The target is a lipocalin/cytosolic fatty-acid binding domain-containing protein from Photinus pyralis.

Target sequence: MVQITGKYKLQKCENASEFTNAIGVPAHADKLSDPGLEVNVTLDGKVYTFDYGFTRFRVMLDQEWIEPLIACPVKLKNTAKLDGNTLTVSTTADDGRYGTRVYDFTQKGFVQTLTVMNVTAKRHFARVN

Starting nanobody binder, numbered sequentially along the chain: QVQLQESGGGLVQAGGSLRLSCAASGYISSIESMGWYRQAPGKEREFVAAISWDGSTDYADSVKGRFTISRDNAKNTVYLQMNSLKPEDTAVYYCAAGVQRSLGIGYWGQGTQVTVSS

A model of the two together, with the target as the first chain:
Amino acid sequence: MVQITGKYKLQKCENASEFTNAIGVPAHADKLSDPGLEVNVTLDGKVYTFDYGFTRFRVMLDQEWIEPLIACPVKLKNTAKLDGNTLTVSTTADDGRYGTRVYDFTQKGFVQTLTVMNVTAKRHFARVN
Amino acid sequence: QVQLQESGGGLVQAGGSLRLSCAASGYISSIESMGWYRQAPGKEREFVAAISWDGSTDYADSVKGRFTISRDNAKNTVYLQMNSLKPEDTAVYYCAAGVQRSLGIGYWGQGTQVTVSS
């Protein structure tokens, strides 16, 4: 079992422009791919916290939660499962769209696969000591 | 792209007060939260306070009861009212804005110096 908690740094991003356009924030494509982005992942009970410093994202295993999108009047309904070293957040939007955020962890880091409908981006993070 | 401009820092005697401002410009309709972080020389940057656009607030334990974060949505500005300042509050204070928390998209300001003299 790979230890999921720890610090990670973004190394590269694939398809950032198309993905940010698909989710309605094309102005932020360069931030999605920012190689300086770091995240500290912690666990408390069944809640993983992805702490980016300026904001935090919580992933709640085995329960449903709502994630508002401020850029448009869409609310996201999320569920999450951990299967081995793969964390999957499954999302339905109240406008009928769907997507996933899949985090495949290894000893060296993780690959995040972001999908909305048929548009996919990938972010590659390396573990930092 | 979002630009954050801090102001209101300076030198103040212990026990005094300062009010920091952070004005956001650019593509601001996507901002989910804004907050303040600080970094003293030789230390890591630490969380101070945050406000979400639903109005909820959060504070570091070290500043609770002394610092208050507030916002003016018409000006796209957040404020940090800092009362009962102590020399250990001396730091560069940074404004931060979160845009897409699930993706870690966000922005930092350039910082403003707060110096508290005994």

All structures and outcomes here are computed predictions, not experimental measurements.

## Trial 1: position 107

The binder's Y107, in CDR3, hydrogen-bonds to target H28 and rests against H28 and K31. Is the interaction likely to be reinforced by Y to E at position 107?

No, it is likely left as is, and the starting sequence remains the working design. E107 forms a salt bridge with K31, while binder positions 27, 30 and 107 lose contacts with H28. The gain and losses may cancel.

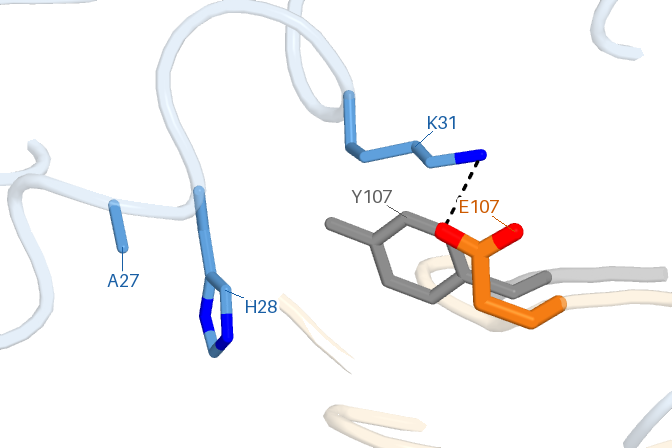
Y to E at position 107 with target A27, H28 and K31, showing the old side chain in gray, the new in orange and target residues in blue. Throughout, dashed lines are the polar contacts of just the one model drawn; some don't hold up in repeat predictions, and the text doesn't count them.

## Trial 2: position 101

The binder's R101, in CDR3, lies against target T55. Does Y to replace R at position 101 push affinity up or down?

Down, in the prediction, so the mutation is dropped. The variant cannot be placed reliably on the target, so contacts offer no explanation.

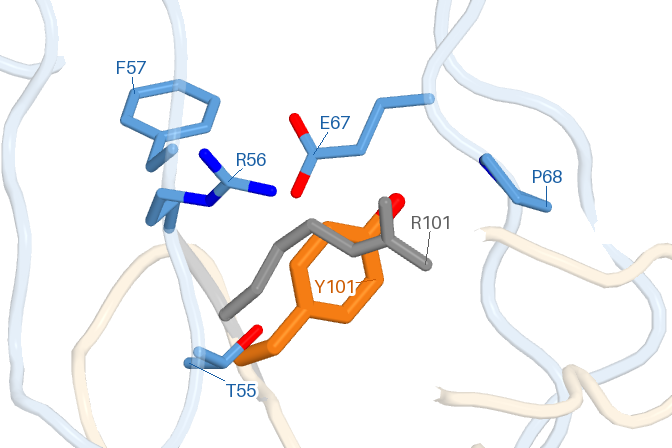
R to Y at position 101, with target T55, R56, F57, E67 and P68.

## Trial 3: position 100

The binder's Q100, in CDR3, only grazes target I23, V25 and L69. Is Q to V at position 100 affinity-enhancing, affinity-reducing or neutral?

It is predicted to enhance affinity and enters the working design. V100 nestles against V25 and L69, and binder Y37 gains a hydrogen bond to the target's F54 backbone. A compact nonpolar side chain probably suits this greasy patch better than an amide.

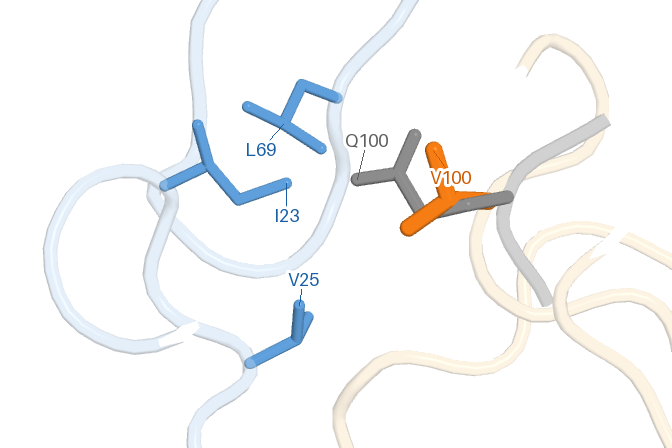
Q to V at position 100, with target I23, V25 and L69.

## Trial 4: positions 27, 52 and 98

The binder's Y27, in CDR1, touches target A27 and bonds through its backbone to H28. Its S52 (CDR2) and G98 (CDR3) make no lasting contact. Do Y to S at position 27, S to T at position 52 and G to T at position 98 weaken the interaction?

No, the modelled interaction tightens, and all three are kept. S27 retains the backbone bond, and T52 still has no steady partner. T98 hydrogen-bonds to the target's F54 backbone and sits against F54 and T55, while binder Q1 gains a backbone bond to A27. T98 is a plausible contributor, but no mutation is tested alone.

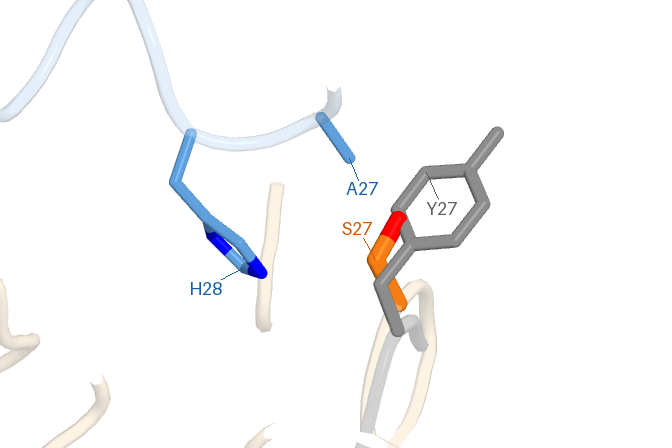
Y to S at position 27, with target A27 and H28.

## Trial 5: position 104

The binder's G104, in CDR3, brushes target L37, Y52 and F54. Does G to L at position 104 improve binding, or is it a liability?

It is a large predicted liability and is discarded. L104 reaches target V39, F50 and Y52, but binder T98 and S102 lose hydrogen bonds to F54 and Y52. Making room for leucine probably displaces the loop.

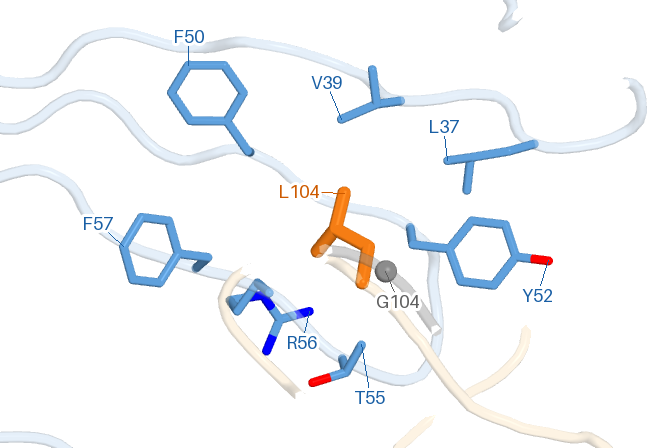
G to L at position 104, with target L37, V39, F50 and Y52.

## Trial 6: positions 101, 102 and 106

In CDR3, the binder's R101 lies along target T55, R56 and F57. Its S102 touches F57 and hydrogen-bonds to Y52 and the target's own R101, while G106 skims K31 and F54. Are R to V at position 101, S to P at position 102 and G to T at position 106 likely to reinforce the interaction?

No, they likely undermine it severely, and none is kept. No dependable bound structure emerges. Proline restricts the backbone and removes its hydrogen-bond donor, but any of the three could be responsible.

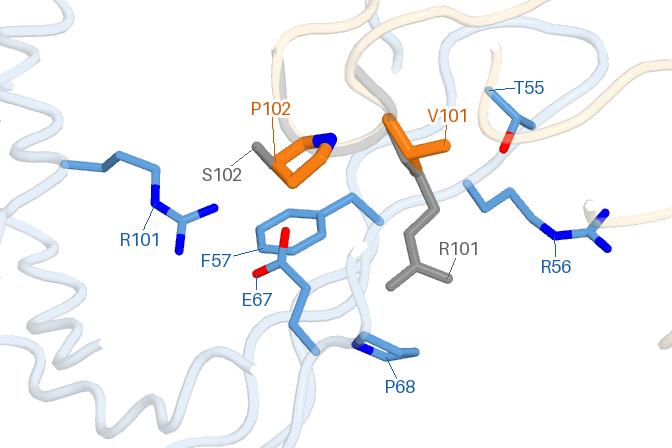
R to V at position 101 and S to P at position 102, with target T55, R56, F57, E67 and R101.

## Trial 7: position 107

The binder's Y107 still hydrogen-bonds to target H28 and leans on H28 and K31. Which way does Y to I at position 107 move affinity?

Predicted affinity goes down, so tyrosine stays. I107 touches only K31, and binder Q1 and S27 lose their backbone bonds to A27 and H28. Unlike glutamate, isoleucine offers no salt bridge, which may leave the lost H28 contacts uncompensated.

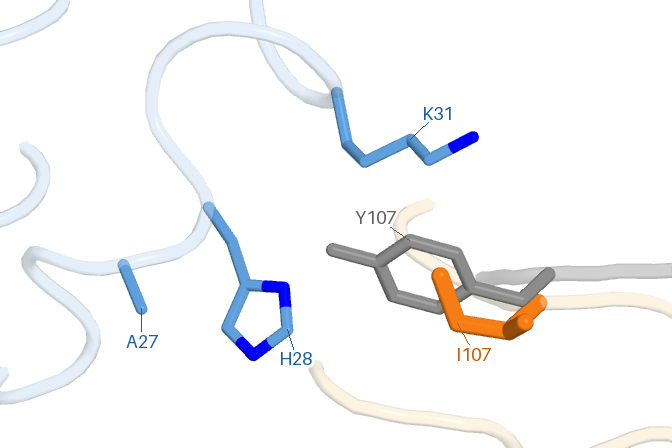
Y to I at position 107, with target A27, H28 and K31.

## Trial 8: positions 98, 104 and 107

The binder's T98 engages target F54 and T55, its G104 grazes L37, Y52 and F54, and its Y107 holds H28 and K31. How would you classify T to E at position 98, G to N at position 104 and Y to W at position 107 together?

As strongly affinity-reducing in the prediction, so the set is dropped. The model finds no convincing placement. All three side chains grow, so crowding is possible, though the cause cannot be isolated.

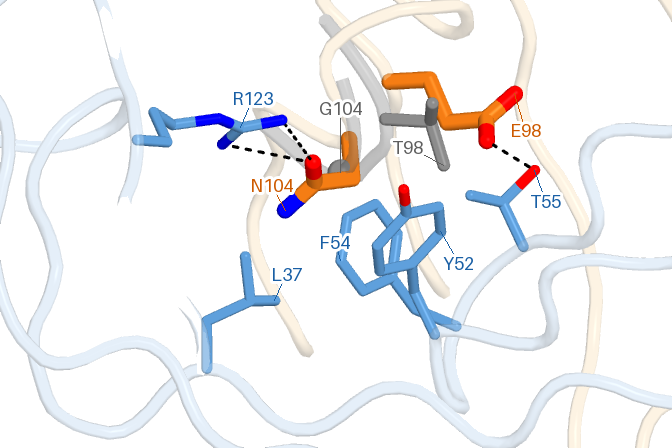
T to E at position 98 and G to N at position 104, with target L37, Y52, F54, T55 and R123.

## Trial 9: positions 101, 104 and 106

The binder's R101 rests on target T55, R56 and F57. Its G104 lightly meets L37, Y52 and F54, and its G106 skims K31 and F54. Do R to A at position 101, G to N at position 104 and G to H at position 106 weaken the interaction?

Yes, the computed interaction weakens sharply, and the working design stands. A101 contacts only T55, N104 meets L37 and Y52 and bonds to T55, and H106 touches F54. Binder T98 and S102 lose the same hydrogen bonds as with leucine at 104, which suggests a shifted loop without singling out a mutation.

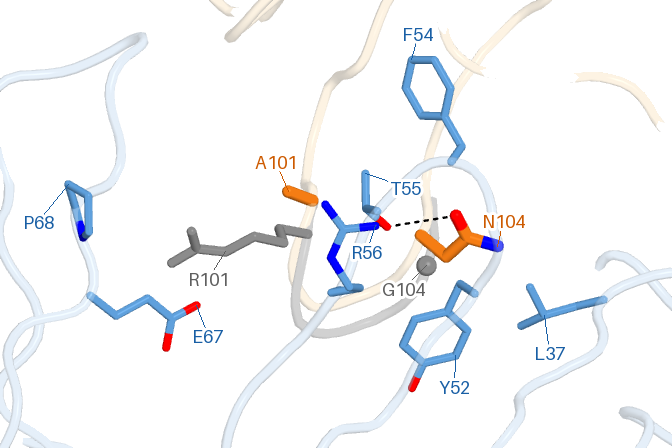
R to A at position 101 and G to N at position 104, with target L37, Y52, F54, T55 and R56.

## Trial 10: position 53

The binder's W53, in CDR2, rests on target I70. Is W to F at position 53 an improvement or a liability?

Neither; it is predicted to be neutral and is not adopted. F53 also covers I70, so the smaller aromatic ring seems sufficient.

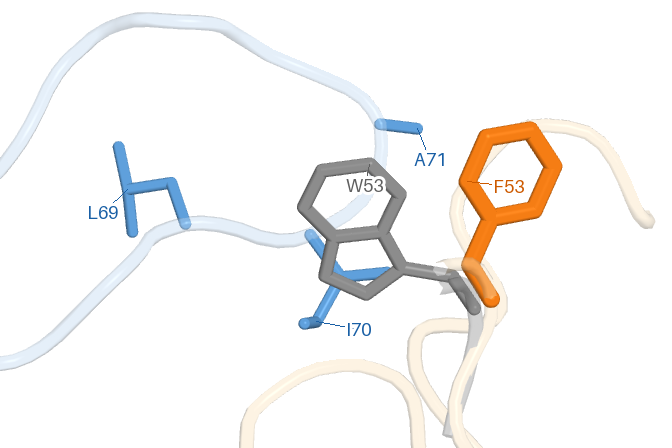
W to F at position 53, with target L69, I70 and A71.

## Trial 11: positions 27, 98 and 100

The binder's S27 has a backbone bond to target H28, its T98 engages F54 and T55, and its V100 touches V25. Is the interaction likely to be reinforced by S to Y at position 27, T to G at position 98 and V to H at position 100?

No, it is likely much undermined, and these mutations are discarded. Y27 touches A27, G98 scarcely reaches F54, and H100 only brushes I23, T55, E67 and L69. Losing both the threonine's hydrogen bond and the valine's nonpolar fit may explain the drop, though their shares are unknown.

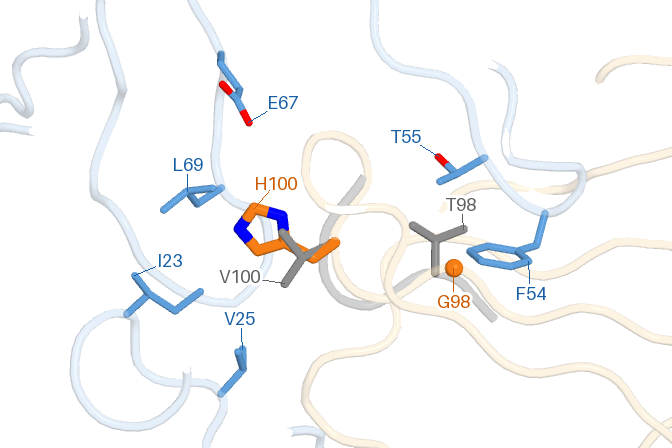
T to G at position 98 and V to H at position 100, with target I23, V25, F54, T55 and L69.

## Trial 12: position 104

The binder's G104 sits in light contact with target L37, Y52 and F54. Does G to I at position 104 push affinity up or down?

Far down, by prediction, so glycine stays. No reliable complex is obtained. Together with the leucine result, this suggests the loop needs glycine's small size or backbone freedom here.

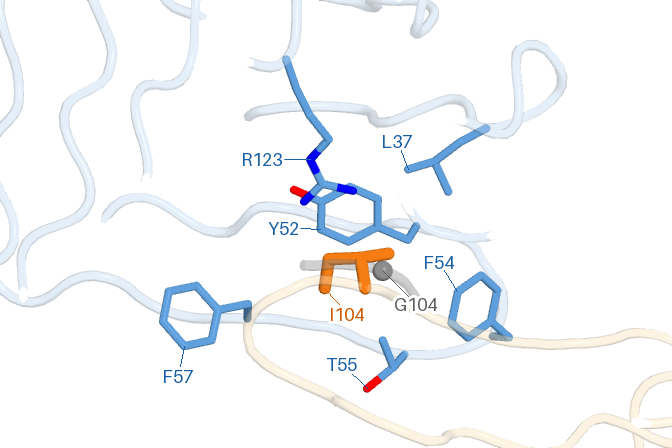
G to I at position 104, with target L37, Y52, F54 and T55.

## Trial 13: position 106

The binder's G106 makes only glancing contact with target K31 and F54. Does G to R at position 106 count as affinity-enhancing, affinity-reducing or neutral?

It is predicted to reduce affinity greatly and is dropped. R106 bonds to the target's Y52 backbone, and binder D58 pairs with R56. However, binder S27 and T98 lose their bonds to H28 and F54. The added bulk probably shifts how the binder sits.

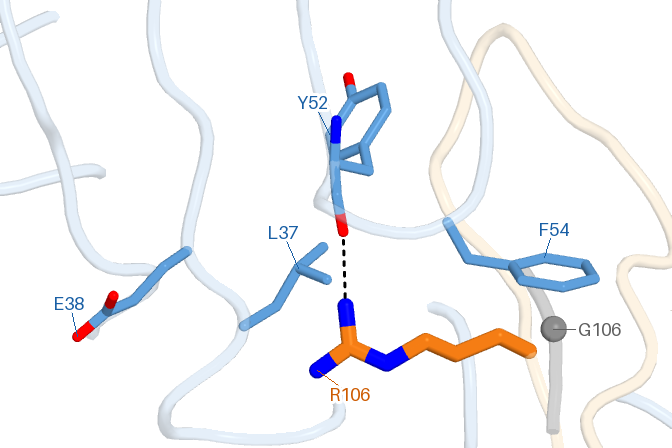
G to R at position 106, with target L37, E38, Y52 and F54.

## Trial 14: position 102

The binder's S102 touches target F57 and hydrogen-bonds to target Y52 and R101. Does S to G at position 102 weaken the interaction?

No, the predicted interaction tightens, and G102 joins the working design. Its backbone bonds to target E67 and R101, while binder S30, E32 and V100 gain contact with A71, P68 and L69, respectively. Glycine's flexibility may let the loop settle more closely.

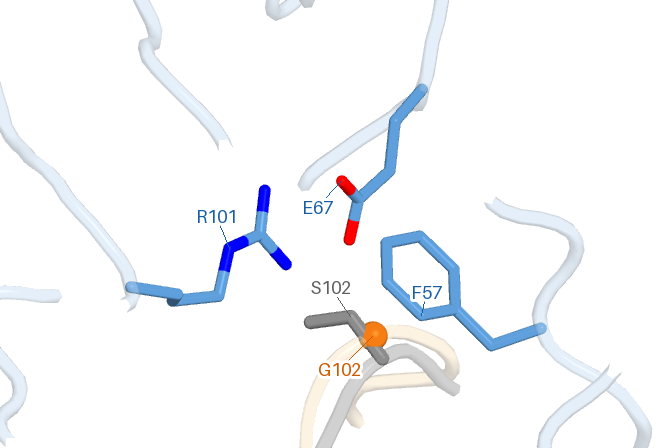
S to G at position 102, with target F57, E67 and R101.

## Trial 15: position 107

The binder's Y107 keeps its hydrogen bond to target H28 and its contact with H28 and K31. Does Y to R at position 107 help binding, or is it a liability?

It is a predicted liability and is not kept. R107 bonds to H28 and forms a salt bridge with target D30, but brings positive charge close to K31. Binder S27 also loses its bond to H28. Repulsion may outweigh the new bridge, consistent with glutamate being tolerated here.

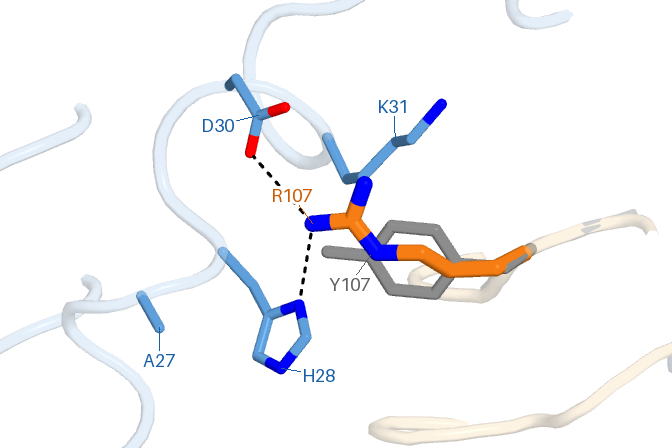
Y to R at position 107, with target A27, H28, D30 and K31.

## Trial 16: position 103

The binder's L103, in CDR3, fits against target L32, R101 and L114, with a backbone bond to R123. Is L to I at position 103 likely to reinforce the interaction?

No, it likely changes little, and leucine stays. I103 keeps the contacts with L32, L114 and R123, so either branched nonpolar side chain appears to fit.

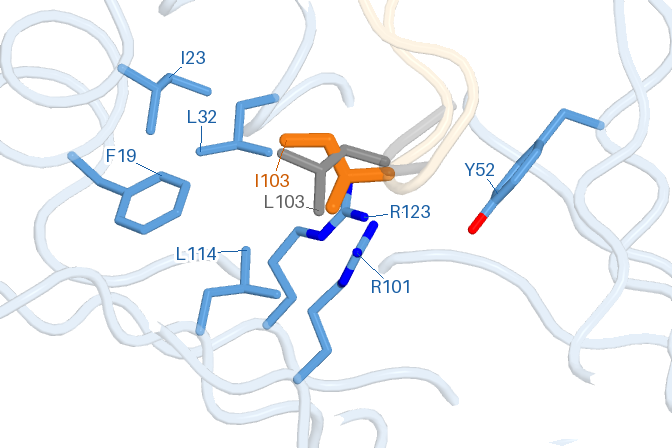
L to I at position 103, with target L32, R101, L114 and R123.

## Trial 17: positions 27, 30 and 32

In CDR1, the binder's S27 has a backbone bond to target H28, its S30 touches A71, and its E32 lies against P68 and I70. Do S to Q at position 27, S to I at position 30 and E to M at position 32 push affinity up or down?

Predicted affinity falls steeply, and the set is discarded. Q27 only grazes A27 and H28. I30 meets V25, H28 and I70 and forms a backbone bond with A71, while M32 keeps P68 and I70. Binder W53 and V100 lose I70 and L69, so the bulkier CDR1 may displace its neighbours, though no single mutation can be blamed.

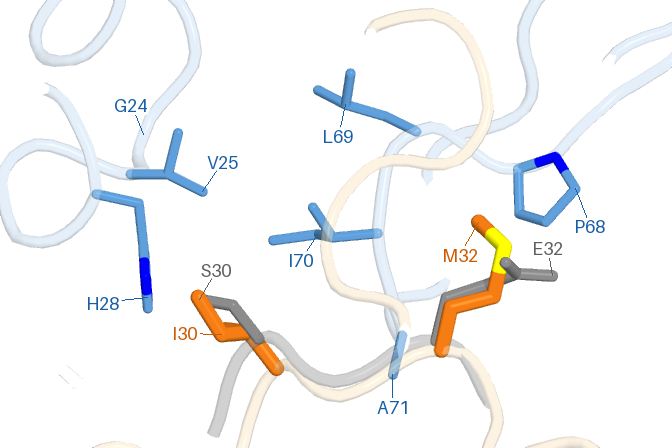
S to I at position 30 and E to M at position 32, with target V25, H28, P68, I70 and A71.

## What the predictions favor

The best design comes from trial 14 and carries S27, T52, T98, V100 and G102. It is predicted to bind far better than the start, with a confidently modelled interface.

Final sequence: QVQLQESGGGLVQAGGSLRLSCAASGSISSIESMGWYRQAPGKEREFVAAITWDGSTDYADSVKGRFTISRDNAKNTVYLQMNSLKPEDTAVYYCAATVVRGLGIGYWGQGTQVTVSS

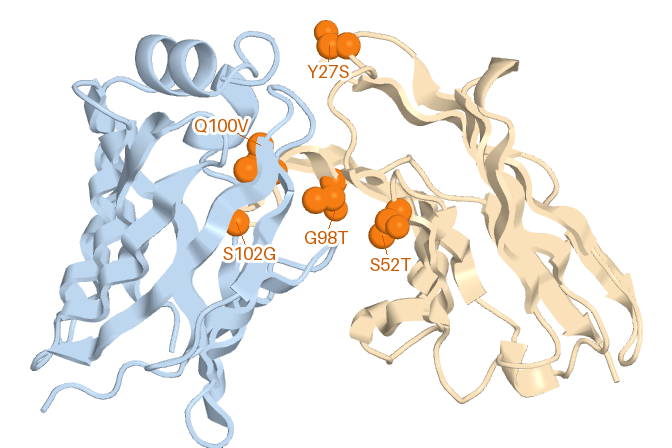
The final complex, with the target in pale blue, the binder in pale orange and side chains that differ from the start as orange spheres.

CDR3 carries most of the modelled interface. The predictions favor a compact nonpolar residue at binder position 100 against target V25 and L69, and leucine or isoleucine at 103 against L32 and L114. They favor arginine at 101 along target T55 to F57, and glycine at 102, 104 and 106. Threonine at 98 fits beside target F54, although its benefit is never isolated.

Around this loop, the binder's framework Y37 and W108 cover target G53 and F54, and either tryptophan or phenylalanine at 53 covers I70. At binder position 107, tyrosine suits target H28 and K31, and glutamate is tolerated in the starting design.

The predictions argue against bulk at binder positions 104 and 106, tyrosine at 101, isoleucine or arginine at 107, and the combined enlargement of CDR1 tried here. New contacts tend not to pay when they come at the cost of established hydrogen bonds to target H28 and F54.